Client: The target is an Actinomycetes transcriptional regulator with an XRE-family HTH domain.

Target sequence: MARRALVRSGSDFGVAVAEARAIRGLTQAATAELAGVERTYLARIEAGATTLLLDRILRILRRLGAEVIVLLPEEDHDPRP

Starting binder: MLEELARLLERELRRILRPFEGVSRPAVVVSGNRLYVYLEDLSEAERRRRVREADAEGAPIIPAGELQ

Consultant: All structures and binding effects here are inferred by computation, not observed in experiments.

Client: The first swap is Y38F, on a binder strand where Tyr38 rests against the target's Leu71. Assess whether it damages binding.

Consultant: It doesn't; predicted binding improves. Phe38 keeps the Leu71 contact, and the binder's Arg50 gains a hydrogen bond to the backbone of target Leu72. A ring without a hydroxyl may better suit its nonpolar neighbor. This design becomes the baseline, on which further swaps are made.

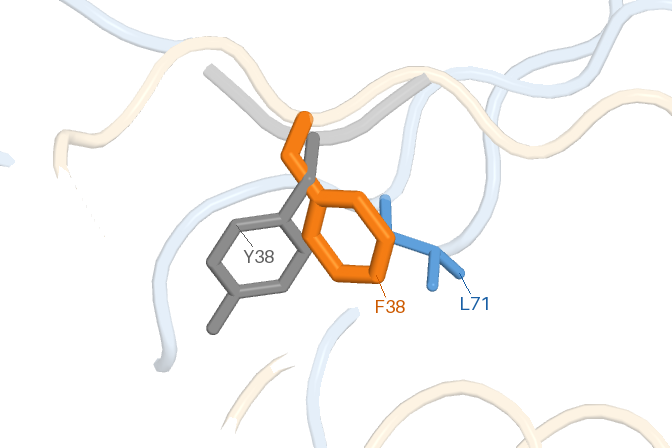
Y38F beside target Leu71, with the old side chain gray, the new one orange and the target's residues blue. Here and below, any dashes link polar atoms that lie close in one sampled model; only those that persist from model to model count as bonds in the text.

Client: The binder's loop residue Ser24 only grazes target Arg24. Should S24I be considered a downgrade from the baseline?

Consultant: No, it is predicted to be a lateral move. Ile24 merely brushes target Val17, probably burying too little surface to matter. The baseline keeps serine.

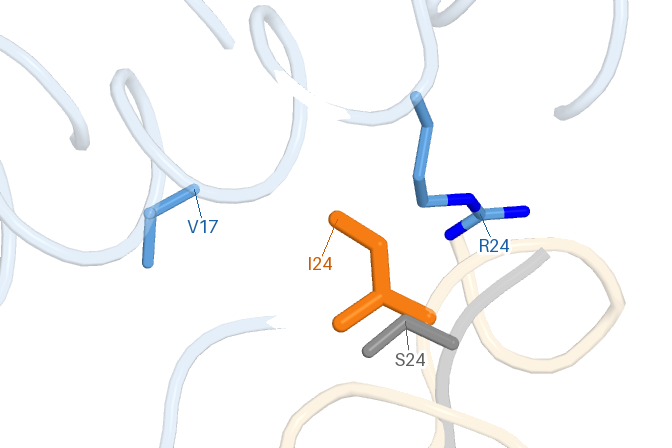
S24I with target Val17 and Arg24.

Client: In the binder's first helix, Glu12 hydrogen-bonds to target Thr51 and lies against Leu53 and Leu54, while the strand's Phe38 meets target Leu71. Does E12W+F38W reduce how well the binder holds on?

Consultant: Yes, the modelled hold is reduced. Trp12 touches target Thr50, Leu53 and Leu54 but loses the hydrogen bond, and Trp38 still meets Leu71. Binder Leu9, Leu13 and Ile16 also lose some packing. A bulky ring may unsettle the helix, though neither swap can be blamed alone.

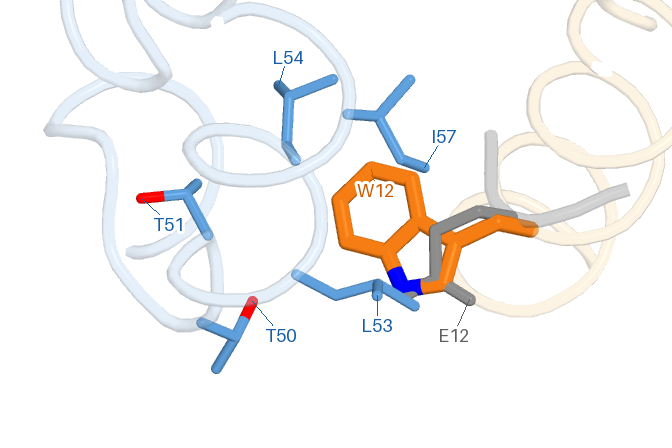
E12W with target Thr50, Thr51, Leu53, Leu54 and Ile57.

Client: Arg34, on the binder's strand, forms a salt bridge with target Glu67, touches Ile69 and sits near the similarly charged Arg4. Would you keep R34N or drop it?

Consultant: Either way; computed binding doesn't shift. Asn34 retains the Ile69 contact. Losing the positive charge removes both an attraction and a repulsion, which may roughly cancel. Arg34 stays.

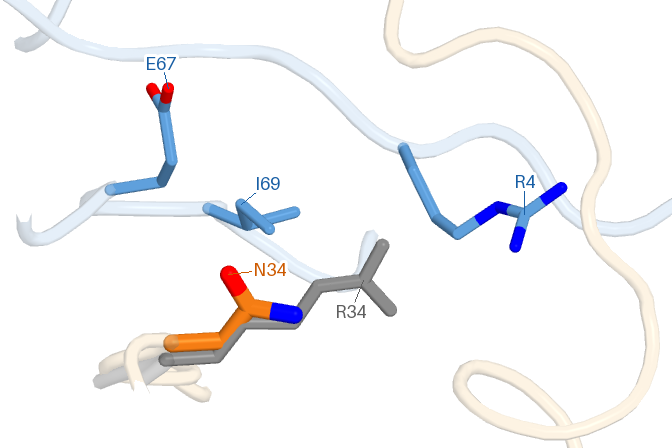
R34N with target Arg4, Glu67 and Ile69.

Client: In a binder loop, Ala59 touches target Met1 and Arg3, and its backbone hydrogen-bonds to Arg4. Does A59D reduce affinity?

Consultant: No, predicted affinity seems steady. Asp59 gives up the packing but keeps the backbone bond, which suggests that the side chain contributes little here. The baseline is unchanged.

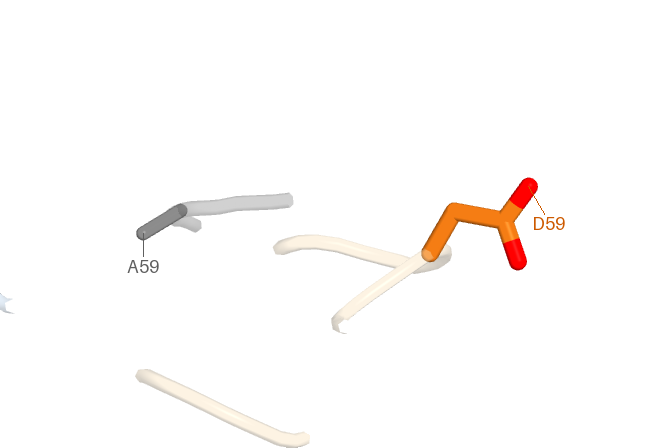
A59D, with the old binder laid onto the new pose and no target residue close enough to draw.

Client: R34V+F38M replaces both the arginine that pairs with target Glu67 and the ring beside target Leu71. Assess whether that damages binding.

Consultant: It doesn't; binding is expected to be stable. Val34 touches target Ile69 without the salt bridge, Met38 covers Leu71, and binder Arg49 gains a salt bridge to target Glu74. These nonpolar side chains seem adequate as a pair, but the baseline stands.

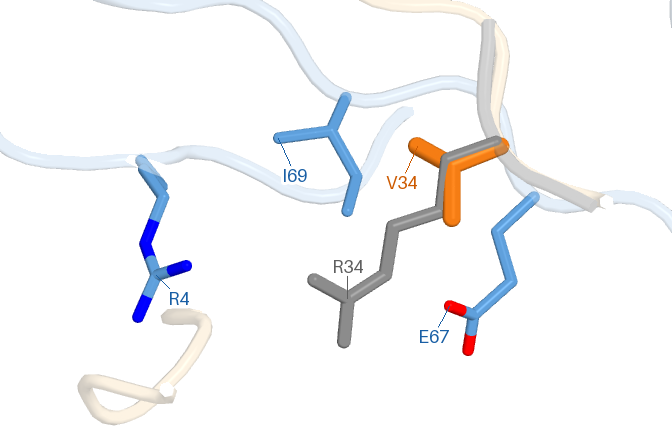
R34V with target Arg4, Glu67 and Ile69.

Client: Leu9, in the binder's first helix, nestles against target Ile57 and Val68. Is L9H a downgrade?

Consultant: Yes, a predicted downgrade. His9 hardly reaches Ile57. Nearby, binder Leu5 loses target Ile60, and Glu12 loses its hydrogen bond to target Thr51. A flat, polar ring probably fits this greasy patch poorly and disturbs its neighbors along the helix.

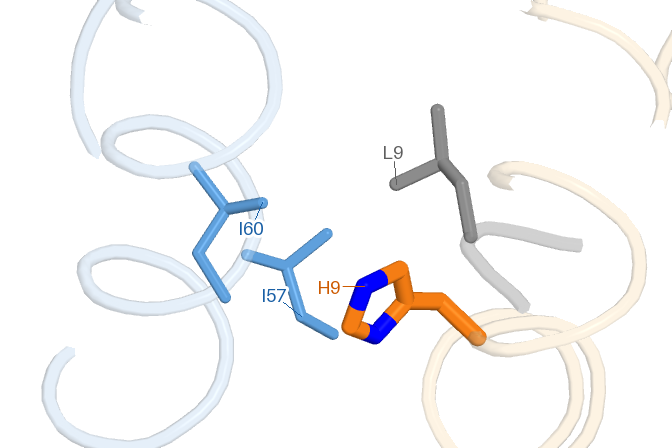
L9H with target Ile57 and Ile60, the old binder laid onto the new pose.

Client: The binder's loop residue Val23 touches target Leu34, and its backbone hydrogen-bonds to target Arg24. Does V23K loosen the hold?

Consultant: No, the computed hold is unaffected. Lys23 only skims those residues, so valine's contacts may add little. The baseline retains Val23.

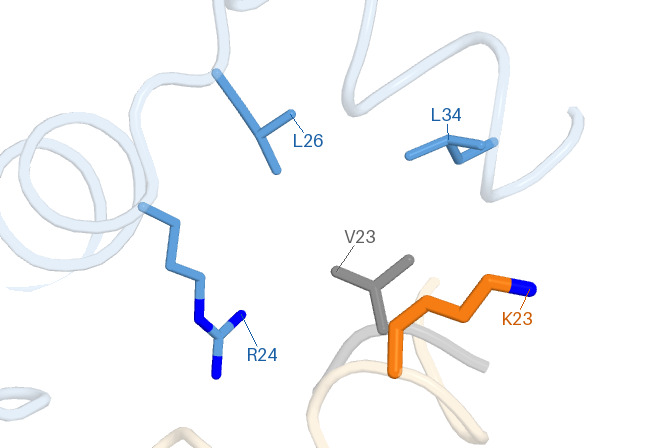
V23K with target Arg24, Leu26 and Leu34.

Client: In the binder's loops, Ser24 and Pro63 make only glancing contact with target Arg24 and Leu6, respectively. Would you keep S24I+P63R or drop it?

Consultant: Either way; predicted binding doesn't move. Ile24 brushes target Val17 and Thr31, and Arg63 brushes Leu6. Both positions appear peripheral, and neither swap is carried forward.

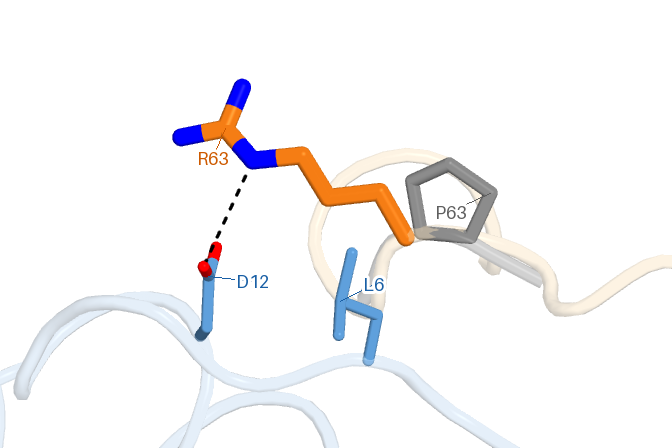
P63R with target Leu6 and Asp12.

Client: Leu13, in the binder's first helix, contacts target Phe13 and Leu54. Glu57, in its second, just reaches target Arg4. Does L13Q+E57S reduce affinity?

Consultant: No, modelled affinity seems to increase. Gln13 keeps Phe13 but loses Leu54, and Ser57 still just reaches Arg4. Binder Ile16 and Leu39 pick up target Thr50 and Ala16, respectively, while the Arg50 bond to target Leu72 disappears. These mixed changes don't clearly explain the gain, and neither swap can claim it alone. Both enter the baseline.

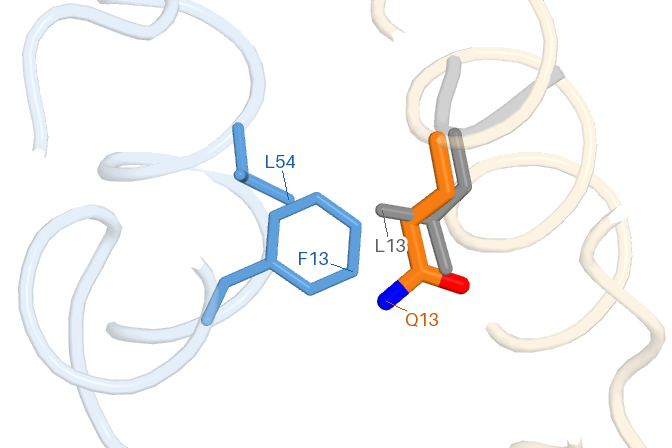
L13Q with target Phe13 and Leu54.

Client: Back to binder Leu9, against target Ile57 and Val68. Assess whether L9I damages binding.

Consultant: It does; predicted binding suffers. Ile9 contacts target Leu54, Ile57 and Leu61 but no longer Val68, and binder Leu5 again loses target Ile60. Isoleucine is just as greasy but branches closer to the backbone. Together with histidine, it suggests that leucine's shape matters here.

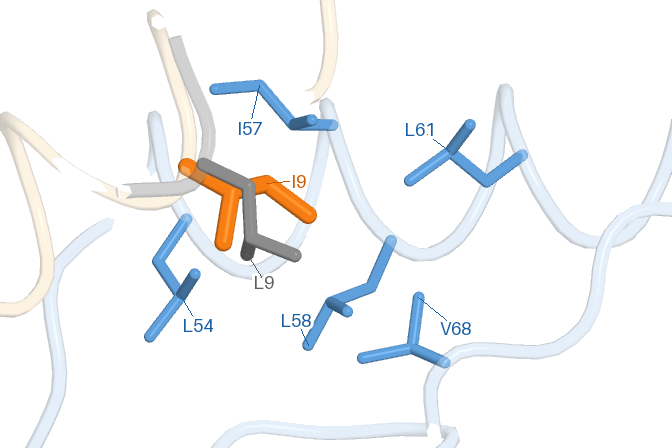
L9I with target Leu54, Ile57, Leu58, Leu61 and Val68.

Client: Binder Glu12 now lies along target Leu53, Leu54 and Ile57 while hydrogen-bonding to Thr51. Should E12N count as a downgrade?

Consultant: Yes, it is computed to be a downgrade. Asn12 keeps the hydrogen bond and the leucine contacts but loses Ile57. The bond alone is apparently not enough, and glutamate's length, charge or greater preference for a helix may matter too.

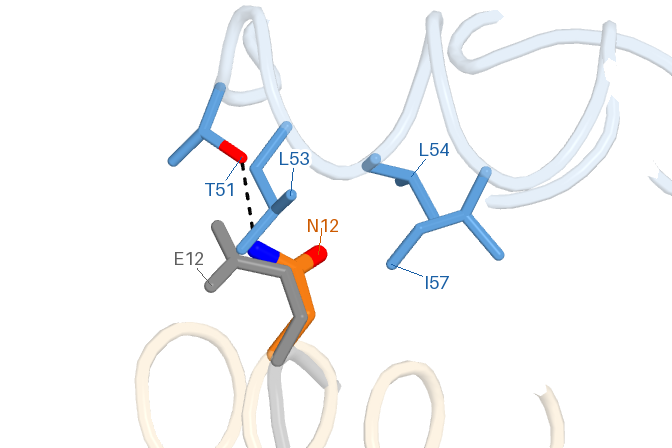
E12N with target Thr51, Leu53, Leu54 and Ile57.

Client: E12Q+I62E changes that same glutamate along with binder Ile62, a loop residue whose backbone pairs with those of target Arg4 and Leu6. Does it reduce the hold?

Consultant: Yes, the predicted hold weakens. Gln12 preserves the packing but loses the Thr51 bond, and Glu62 pairs only with Leu6. Either loss could be responsible, since the swaps come together.

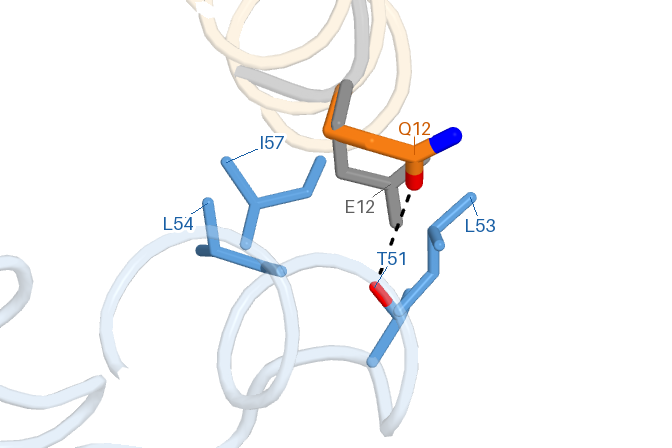
E12Q with target Thr51, Leu53, Leu54 and Ile57.

Client: Glu40, in the loop following the binder's strand, leans on target Pro73. Would you keep E40P or drop it?

Consultant: Drop it; modelled binding suffers. Pro40 leaves Pro73 and only grazes target Arg24, while binder Val23 loses target Leu34. Proline restricts the backbone and has less reach, either of which may be unwelcome here.

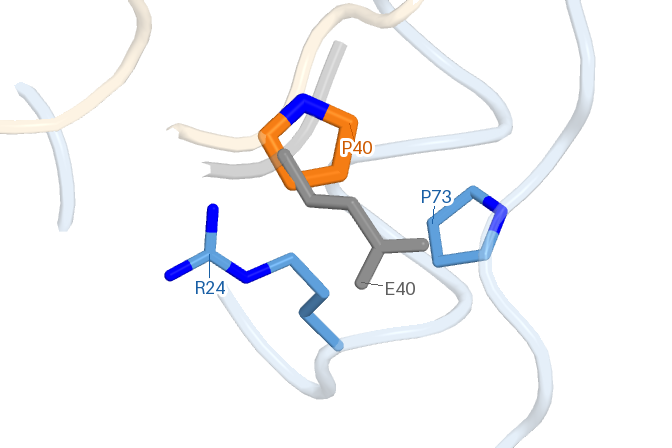
E40P with target Arg24 and Pro73.

Client: Binder Gln13 touches target Phe13. Ala64, in the binder's tail, touches target Asp12 and pairs with the backbone of Leu6. Does Q13L+A64V reduce affinity?

Consultant: Yes, computed affinity seems to decrease. Leu13 regains target Leu54, and Val64 touches target Ala5, Asp12 and Val15 but loses the Leu6 pairing. Valine may be too bulky for the backbones to meet, although undoing the earlier swap at position 13 could also contribute.

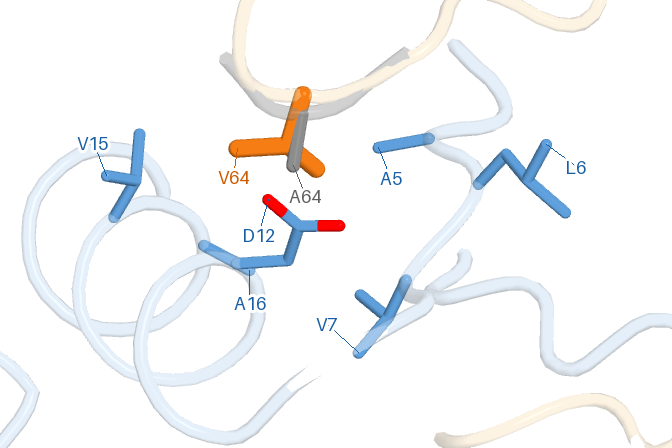
A64V with target Ala5, Leu6, Val7, Asp12, Val15 and Ala16.

Client: In the binder's first helix, Ile16 sits among target Ile45, Thr50, Thr51 and Leu54, its backbone bonded to Tyr41. Binder Arg34 pairs with target Glu67. Assess whether I16H+R34E damages binding.

Consultant: It does; binding is expected to suffer. His16 keeps Tyr41 and the threonines and adds a hydrogen bond to the backbone of target Ala49, but loses Ile45 and Leu54. Glu34 still touches target Ile69, yet puts a negative charge beside Glu67. Lost hydrophobic packing and charge repulsion are both plausible causes.

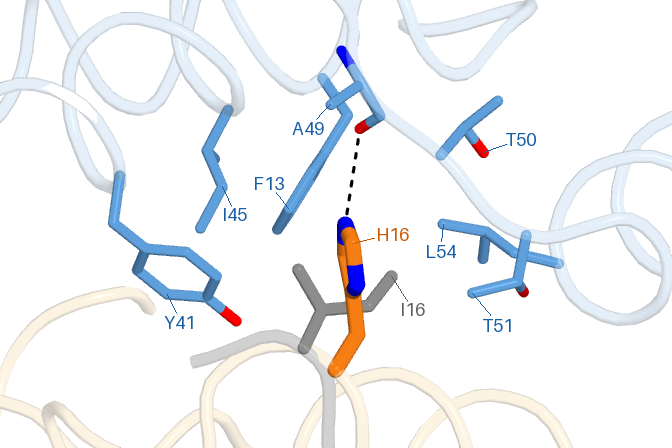
I16H with target Tyr41, Ile45, Ala49, Thr50, Thr51 and Leu54.

Client: The binder's loop residue Asp41 has no consistent contact with the target. Is D41P a downgrade?

Consultant: No, a predicted upgrade, and it joins the baseline. Pro41 only skims target Arg24, so contacts don't explain the gain. Proline may steady the loop in a shape suited to binding. If so, placement matters, given how it fares at position 40.

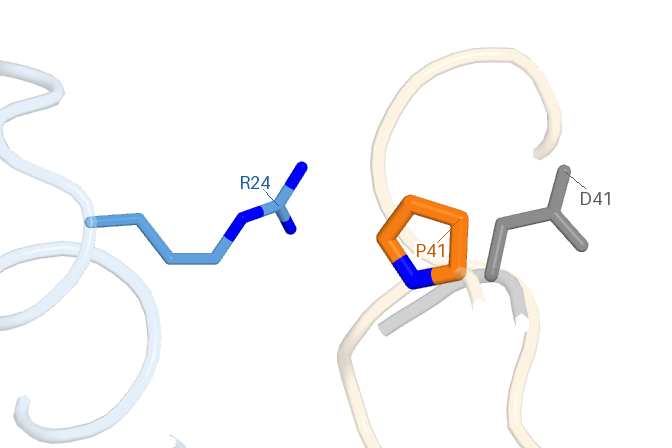
D41P with target Arg24.

Client: Phe20, in the loop after the binder's first helix, is surrounded by target Thr31, Ala35, Val37, Tyr41 and Leu42. Does F20L reduce the hold?

Consultant: Yes, the modelled hold is reduced. Leu20 loses Tyr41 and makes only faint contact with the rest. It is probably too small to fill the space that the aromatic ring occupies.

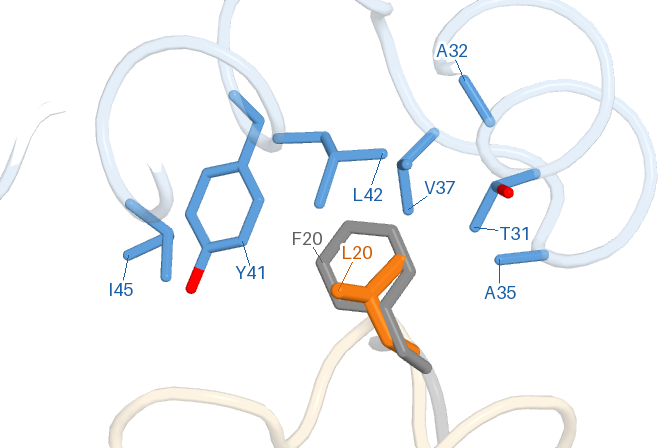
F20L with target Thr31, Ala35, Val37, Tyr41 and Leu42.

Client: Binder Ile62 pairs through its backbone with target Arg4 and Leu6. Would you keep I62K or drop it?

Consultant: Drop it; predicted binding suffers. Lys62 pairs only with Leu6, and binder Tyr36 also loses its hold on target Arg4. Glutamate at 62 loses the same backbone bond, so repulsion from arginine is unlikely to be the whole reason. Isoleucine's preference for an extended backbone may keep the tail aligned.

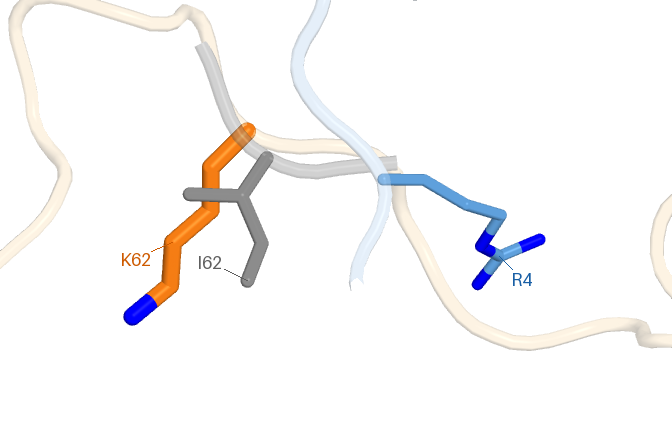
I62K with target Arg4.

Client: Which design is best overall?

Consultant: The one carrying L13Q+Y38F+D41P+E57S. It is predicted to bind far better than the start, and its interface is modelled with confidence.

Its sequence: MLEELARLLEREQRRILRPFEGVSRPAVVVSGNRLYVFLEPLSEAERRRRVREADASGAPIIPAGELQ

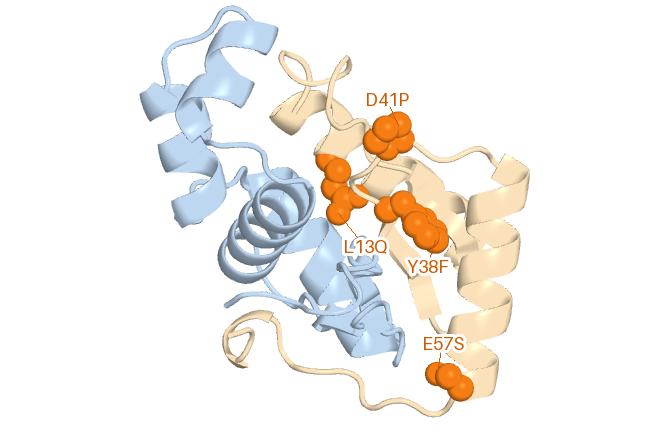
The whole final complex, with the target pale blue, the binder pale orange and the side chains that differ from the start as orange spheres.

Client: What does this target want from a binder?

Consultant: The predictions favor a helix that lays Leu5, Leu9 and Ile16 across the target's hydrophobic surface, with Glu12 reaching target Thr51 and a large ring, Phe20, settling beside target Tyr41. The binder's strand pairs through the backbones of Leu35 and Val37 with target Glu67, Ile69 and Leu71. Phenylalanine is preferred to tyrosine at 38, and Leu39 adds broad nonpolar contact. In the tail, Ile62 and a small Ala64 suit backbone pairing with target Arg4 and Leu6. Pro41 is favored, as are Gln13 and Ser57 taken together.

Binder positions 23, 24, 59 and 63 tolerate the swaps tried, and 34 can do without its positive charge. The predictions argue against histidine or isoleucine at 9, asparagine at 12, leucine at 20, proline at 40 and lysine at 62. They also disfavor E12W+F38W, E12Q+I62E, Q13L+A64V and I16H+R34E, judged only as pairs. Overall, they favor side chains that fit the nonpolar patches closely and leave the backbone pairing intact.